Mutations in a minibinder against a Puia dinghuensis SH3b domain-containing protein

A phenylalanine ends the chain of the target, an SH3b domain-containing protein from Puia dinghuensis, and lends its aromatic ring to a site of strands and loops. A 94-residue minibinder was varied against this site. All structures and binding changes were predicted by computer, and none was measured.

Target sequence: MEQFAIIADKDGYSNIRIDTGLGSKINDTLHNSHFIYCFEPKGRWISINYSTKKRDQLYGYVFHDRIKLISDYEKIPRISKDKYLFGKDSLKVEVTAQPFVRAHYRLTHSKENPGTIDAINGKQYWGTDGELPKTAYKSITITWGEREMVLPQSAIEDLFEPSLHNTAVNYDRKNDILYIHSENSDGAGAYDVIWKVEKGVYTERYIAYGF

Starting binder: RKKNYIKITIPKDGPKTLDDVLKILKEAEKIPKDVIIVISKEQLEKIIKNYNKGKPESEKLDINSLMELFQKLGYKAAMVDNKLAIHPKKKRKR

The two are predicted to dock like this:
């Protein structure tokens, strides 16, 4: 199943449990729209990764009918073979990459393994297993007819080795929520990322390991 | 996505303690290829049970706090399905 979903339950939330079964301990309660990353079902339970404000990369189980897969929303197809441009009606999304330019970043190396990069710009980064990145995101641009929005640099500046050919765009037309997501990099550097744009405003990003 | 790594699944009669897992991860640094160490949820639960023996509730681990511990030690680790997946640290020369 290995894909993004959101909590979507008639009660407005769902419990996340440490194991399958209603008797299992509740780890967390997640409200509707909370991002999760789904694995293969075990019966009627889905093992997931998720994050909270306090902790990243949490693990648990959610009942199968409490979620909405992002891939079940309307697909916005790629409309160019030369660009990673997605479009339907007046809506367009373009994703671009660029070479990694070392001079634009502050690198922190491991004390124990000086050839390993522990941080970029003082924070966690995604896409490599400590080696120097070769590529980075350049821009993610969304157009609605004549109106344009570019995702802020904070949404992409820590993301390296993007695999633009794995980009997908889904649209919740009823609520006007755009989901842009990609399976990036490989090996220990692999990560899956999703951005949410609600009514023309970038509101959220979620990242899962892509192992 | 093409996964260019060697998967090493830890046998059931392998590590009994957290230190045993850390030793395996340290030895795996010597492998010149990209590897991933895989430990079943069942085996992790046994390791956690042994770790928790005799400890106050505030010091006990569960799967999620164990994941946090590996991440604080600098490992890329996640529960993938019902298995722990950990990449050893890669030594880089020069």

Each mutant was compared with the template, the best design so far. Below, binder residues are spelled out and target residues take three-letter names.

Mutant 1 changed aspartate 34 to alanine, glutamate 68 to aspartate and lysine 91 to leucine. Aspartate 34 lay near the like-charged Asp129, glutamate 68 in helix 3 formed a salt bridge with Arg55, and lysine 91 grazed Asn113. Predicted binding was impaired. The shorter aspartate hardly reached Arg55, which may have outweighed any relief from repulsion.

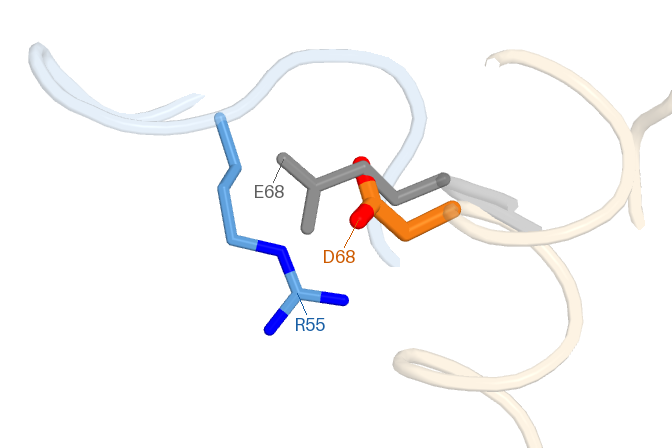
Glutamate 68 to aspartate beside Arg55, with the old side chain gray, the new one orange and target residues blue. These views use one predicted model apiece and draw its polar contacts as dashes; the description keeps to bonds found in a majority of the models.

Mutant 2 changed lysine 55 to arginine, asparagine 82 to glutamate and histidine 87 to alanine, all in loops. Lysine 55 had no stable contact, asparagine 82 brushed Tyr59 and Tyr61, and histidine 87 rested against Ala188 and Phe211. The mutant was predicted to bind more strongly and became the template. Glutamate 82 paired with Lys42 and hydrogen-bonded to both tyrosines, plausibly outweighing the lost histidine packing.

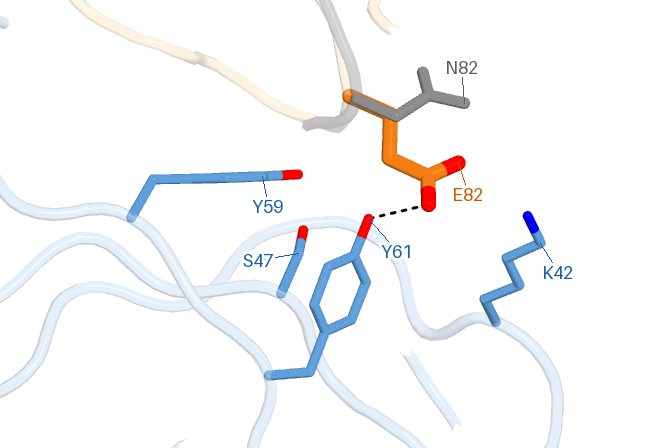
Asparagine 82 to glutamate, with Lys42, Tyr59 and Tyr61.

Mutant 3 changed lysine 2 to arginine, glutamine 71 to asparagine and aspartate 81 to glycine. The first two made only glancing contacts, while loop aspartate 81 lay against Phe39 and Glu40. Modelled binding was about the same, so the template stayed. Glycine hydrogen-bonded to Tyr59 through its backbone, perhaps compensating for the missing side chain.

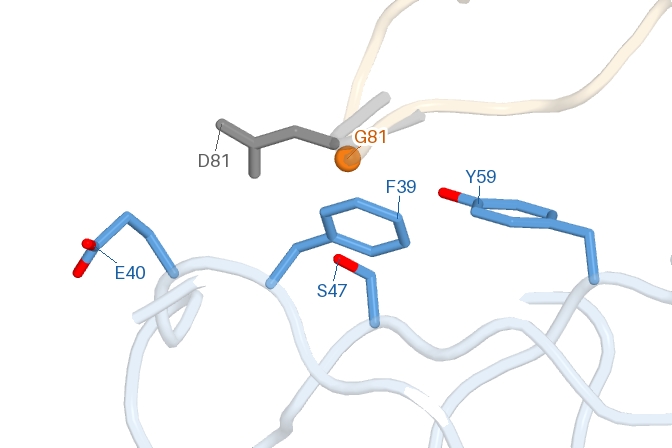
Aspartate 81 to glycine, with Phe39, Glu40 and Tyr59.

Mutant 4 changed lysine 7 to tyrosine, glutamate 45 to aspartate and lysine 91 to arginine. Lysine 7 had no lasting contact, glutamate 45 in helix 2 sat near Asp19, and lysine 91 grazed Asn113. The changes were roughly neutral for predicted binding and were not kept. The tyrosine only skimmed Phe211, and aspartate 45 preserved the charge mismatch.

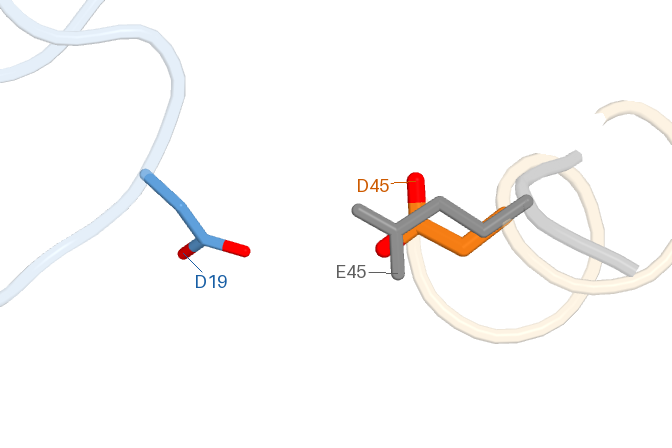
Glutamate 45 to aspartate beside Asp19.

Mutant 5 changed aspartate 34 to proline, lysine 41 to arginine and alanine 85 to lysine. Aspartate 34 now lacked stable contacts, lysine 41 in helix 2 engaged Asp19, Tyr59 and Tyr61, and alanine 85 in strand 4 touched Phe211. The combination was computed to be beneficial and became the template. Arginine 41 hydrogen-bonded to the Ile18 backbone instead, and lysine 85 stayed against Phe211. New bonds from lysine 3 to Glu2 and Gly187, and from asparagine 4 to Asp186, may have contributed.

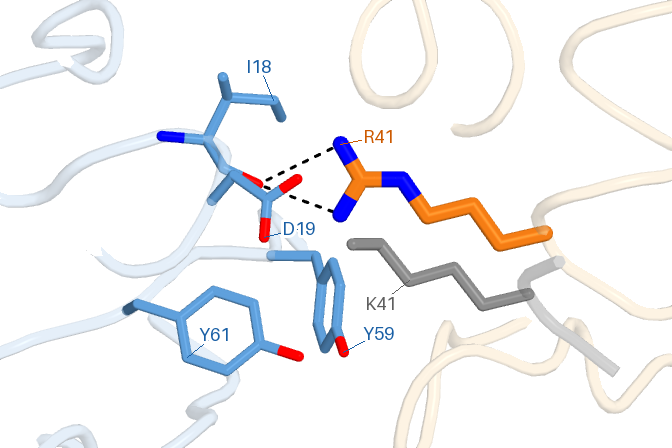
Lysine 41 to arginine, with Ile18, Asp19, Tyr59 and Tyr61.

Mutant 6 changed lysine 76 to tryptophan, methionine 79 to valine and arginine 94 to asparagine. Loop lysine 76 bonded to Thr128 and Asp129 while lying against Tyr209 and Phe211. Methionine 79 in strand 3 contacted Asn49 and Tyr59, and arginine 94 touched Pro114. These mutations greatly loosened the predicted grip. Valine kept the methionine's contacts, whereas tryptophan lost the polar bonds, and its bulk may have displaced the binder's N-terminal loop, which also lost contacts.

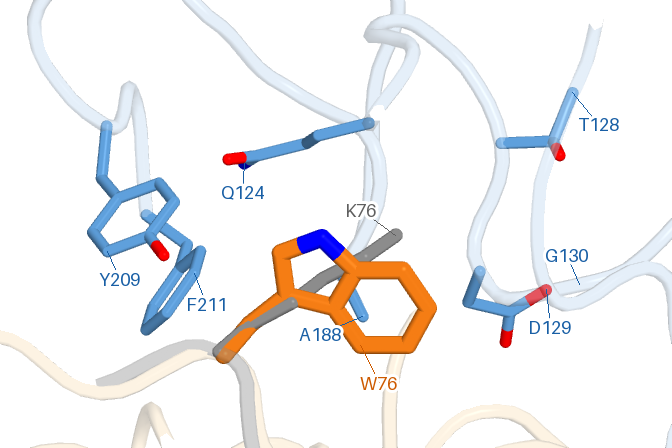
Lysine 76 to tryptophan, with Thr128, Asp129, Tyr209 and Phe211.

Mutant 7 changed tyrosine 5 to aspartate, aspartate 81 to glycine and arginine 92 to lysine. Tyrosine 5 leaned on Gly187 and Phe211, aspartate 81 contacted Phe39, Glu40 and Ser47, and arginine 92 bridged Asp129 and Glu131. Computed binding was impaired. Position 5 lost Phe211, and lysine 92 retained only Gly115, suggesting that arginine's broad guanidinium group better spanned the two acids.

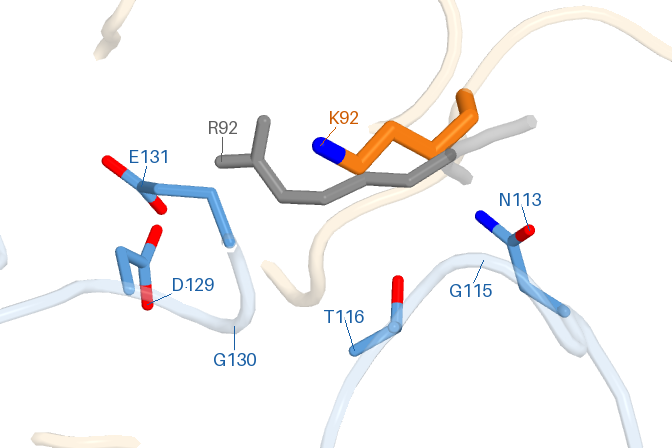
Arginine 92 to lysine, with Gly115, Asp129 and Glu131.

Mutant 8 changed arginine 41 to methionine, isoleucine 63 to glutamine and arginine 94 to lysine. Arginine 41 bonded to Ile18, isoleucine 63 in helix 3 brushed Ile18 and Tyr59, and arginine 94 touched Pro114. It was predicted to bind less strongly. Glutamine took over the Ile18 bond and methionine settled against Tyr59, but removing a positive charge near Asp19 may have been costly.

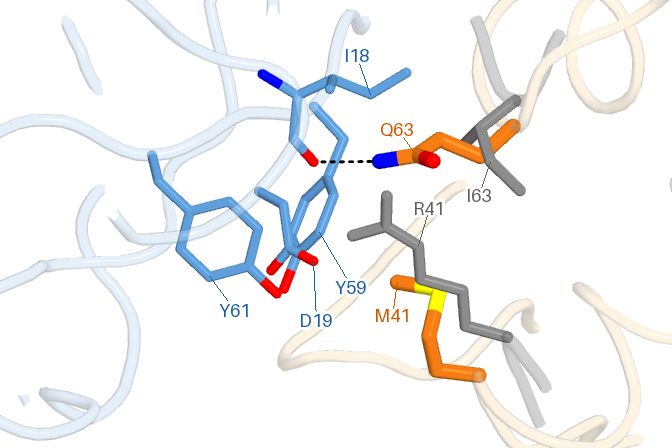
Arginine 41 to methionine and isoleucine 63 to glutamine, with Ile18, Asp19 and Tyr59.

Mutant 9 changed isoleucine 63 to leucine, alanine 77 to isoleucine and proline 88 to lysine. All three touched the target lightly, with alanine 77 in strand 3 near Gln57, Tyr209 and Phe211. Modelled binding was much weaker. Leucine packed against Tyr59, while arginine 1 and lysine 3 lost some contacts. The local changes did not explain so large a drop.

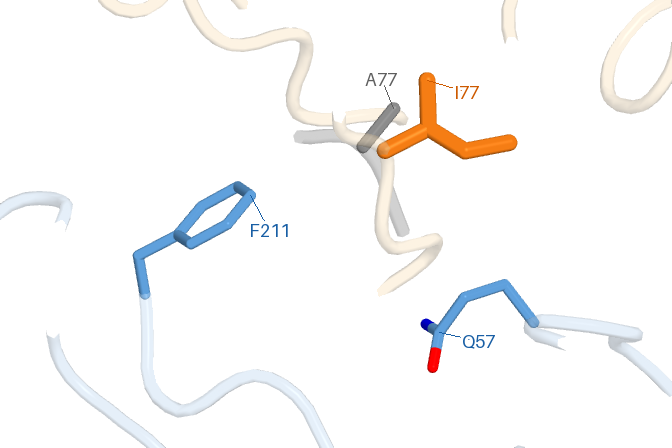
Alanine 77 to isoleucine, with Gln57 and Phe211.

Mutant 10 changed lysine 3 to asparagine, asparagine 64 to arginine and alanine 77 to leucine. Lysine 3 bonded to Glu2, Gly187 and Gly210, asparagine 64 in helix 3 contacted Arg55, Leu58 and Tyr59, and alanine 77 grazed Gln57. The changes hurt predicted binding. Arginine 64 reached Asn27 and Asp28 but left Leu58 and Tyr59 and approached the positive Arg55. That repulsion and the loss of lysine 3's bonds were plausible causes.

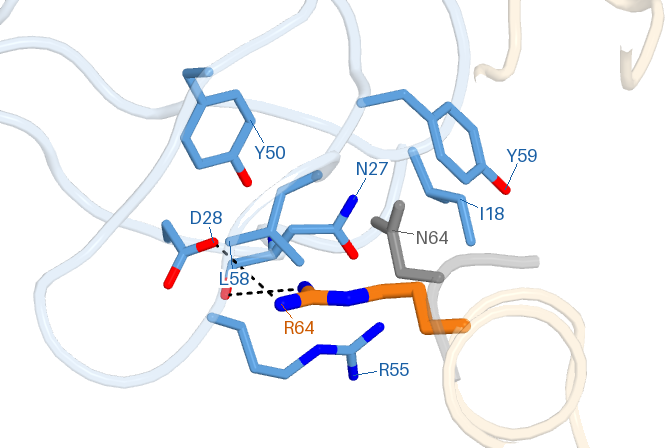
Asparagine 64 to arginine, with Asn27, Asp28, Arg55 and Tyr59.

Mutant 11 changed asparagine 4 to arginine, glutamate 82 to phenylalanine and arginine 94 to leucine. These loop residues contacted Asp186, the Tyr59 and Tyr61 pair, and Pro114, respectively. The combination was computed to be highly detrimental. Arginine 4 gained a salt bridge to Asp186, but phenylalanine 82 replaced hydrogen bonds with packing alone, probably a poor exchange beside tyrosine hydroxyls.

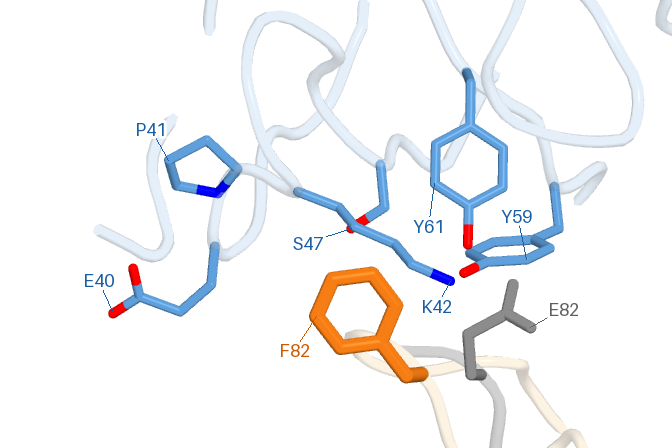
Glutamate 82 to phenylalanine, with Lys42, Ser47, Tyr59 and Tyr61.

Mutant 12 changed glutamate 29 to tyrosine, lysine 90 to asparagine and arginine 94 to asparagine. Glutamate 29 in helix 1 brushed Asn113, lysine 90's backbone bonded to Thr116, and arginine 94 touched Pro114. The predicted grip loosened. The Thr116 bond disappeared, as did arginine 92's bond to the Asp129 backbone, suggesting a less settled binder tail.

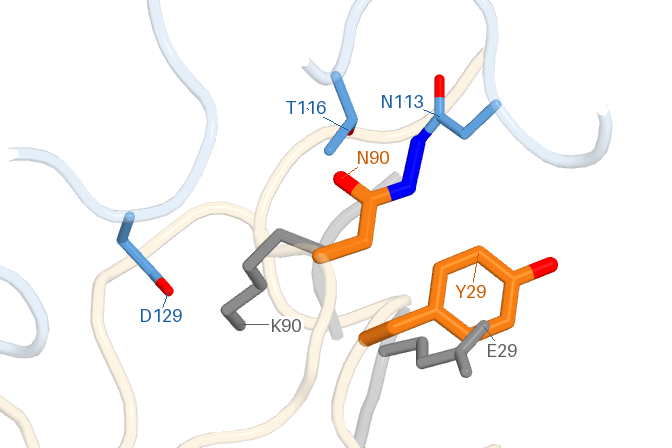
Lysine 90 to asparagine and glutamate 29 to tyrosine, with Asn113, Thr116 and Asp129.

Mutant 13 changed glutamate 29 to arginine, glutamate 68 to tyrosine and lysine 90 to glutamine. The original residues contacted Asn113, Arg55 and Thr116, respectively. Modelled binding was impaired. Glutamine kept the Thr116 bond, but tyrosine could only rest against Arg55, again suggesting that the salt bridge mattered.

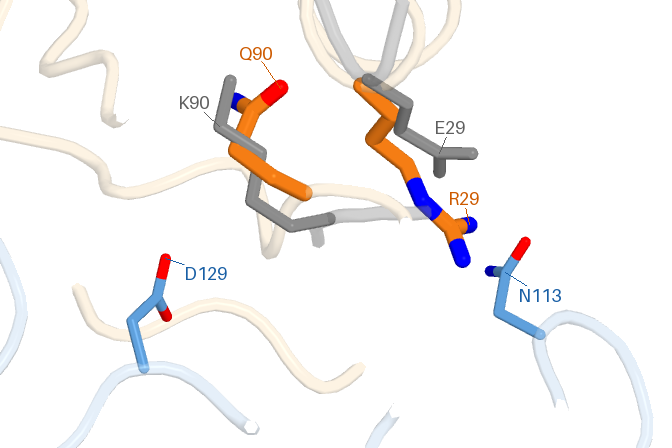
Lysine 90 to glutamine and glutamate 29 to arginine, with Asn113 and Asp129.

Mutant 14 changed lysine 2 to arginine, lysine 76 to arginine and lysine 85 to glutamine. Lysine 2 grazed Asp186, lysine 76 stretched between Asp129 and the terminal aromatics, and lysine 85 touched Phe211. It was predicted to bind far less strongly. Glutamine added a hydrogen bond to Phe211, but arginine 76 lost Thr128, Asp129 and Tyr209, so charge alone seemed insufficient there.

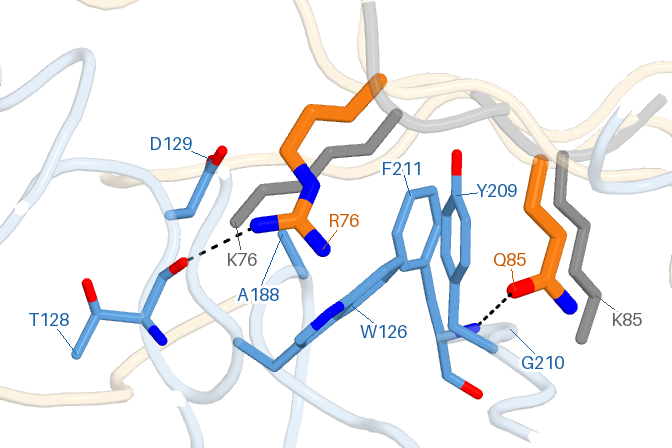
Lysine 76 to arginine and lysine 85 to glutamine, with Asp129, Tyr209 and Phe211.

Mutant 15 changed lysine 76 to methionine, lysine 91 to serine and arginine 94 to alanine. Lysine 76 held the same contacts, while the tail residues touched Asn113 and Pro114. Computed binding was about the same, and the template stayed. Methionine fitted against Asp129, Ala188, Tyr209 and Phe211, suggesting that a slender, flexible chain could substitute without a charge.

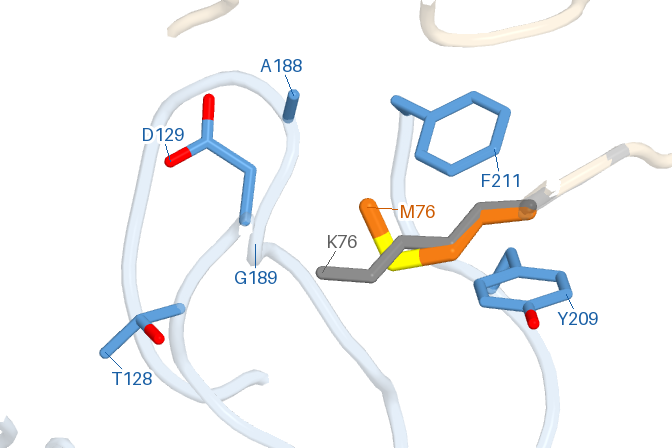
Lysine 76 to methionine, with Asp129, Ala188, Tyr209 and Phe211.

Mutant 16 changed isoleucine 36 to threonine, aspartate 81 to serine and lysine 93 to glutamate. Isoleucine 36 in strand 2 lay against Ala188 and Phe211, aspartate 81 contacted Phe39, Glu40 and Ser47, and lysine 93 skimmed Gly115. The changes hurt predicted binding. Threonine lost Ala188, and serine only bonded to Tyr59. Since glycine 81 had once been tolerated, reduced hydrophobic packing at 36 or the tail's charge reversal seemed likelier causes.

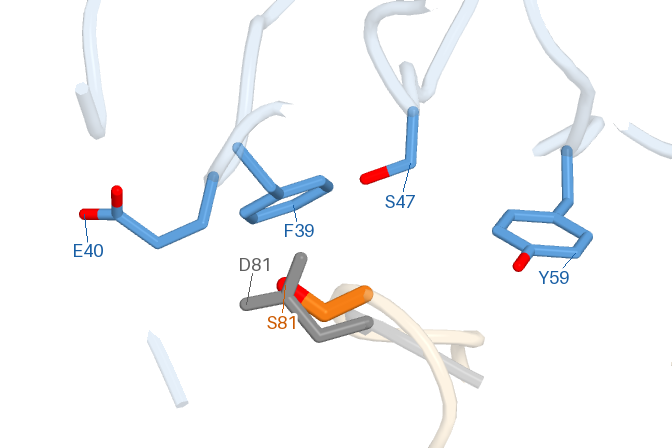
Aspartate 81 to serine, with Phe39, Glu40, Ser47 and Tyr59.

Mutant 17 changed arginine 1 to asparagine, isoleucine 36 to threonine and lysine 76 to leucine. Arginine 1 bridged Glu183 and Asp192, and the other two both touched Phe211. The set was predicted to be highly detrimental. Positions 1 and 36 lost all stable contact, and the branched leucine held only Tyr209 and Gly210. The combined loss of salt bridges and Phe211 packing was the likely cause.

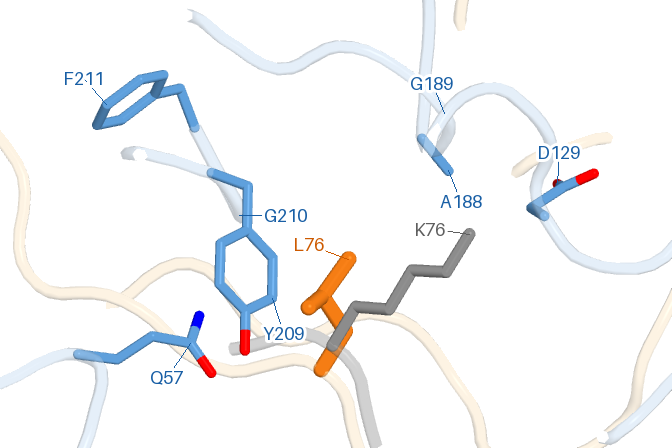
Lysine 76 to leucine, with Asp129, Tyr209, Gly210 and Phe211.

The best design was mutant 5, carrying proline 34, arginine 41, arginine 55, glutamate 82, lysine 85 and alanine 87. It was predicted to bind far better than the starting binder, with a confidently modelled interface.

Final binder: RKKNYIKITIPKDGPKTLDDVLKILKEAEKIPKPVIIVISREQLEKIIKNYNKGRPESEKLDINSLMELFQKLGYKAAMVDEKLKIAPKKKRKR

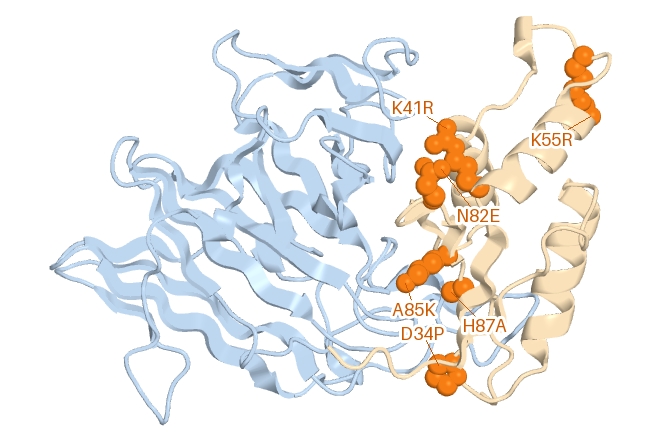
The final complex, with the target pale blue, the binder pale orange and side chains differing from the start as orange spheres.

Because no mutation was tested alone, the preferences at each position remained inferences. The predictions favored arginines at 1 and 92 against the acidic pairs Glu183/Asp192 and Asp129/Glu131, lysine 3 near Glu2, and a basic residue at 41. They favored glutamate at 68 to reach Arg55, glutamate at 82 to hydrogen-bond with Tyr59 and Tyr61, and asparagine at 64. Around Phe211, they favored tyrosine 5, isoleucine 36 and a long, unbranched lysine or methionine at 76. They disfavored bulky or branched residues at 76 and 77, aromatics at 68 and 82, and a positive charge at 64 beside Arg55.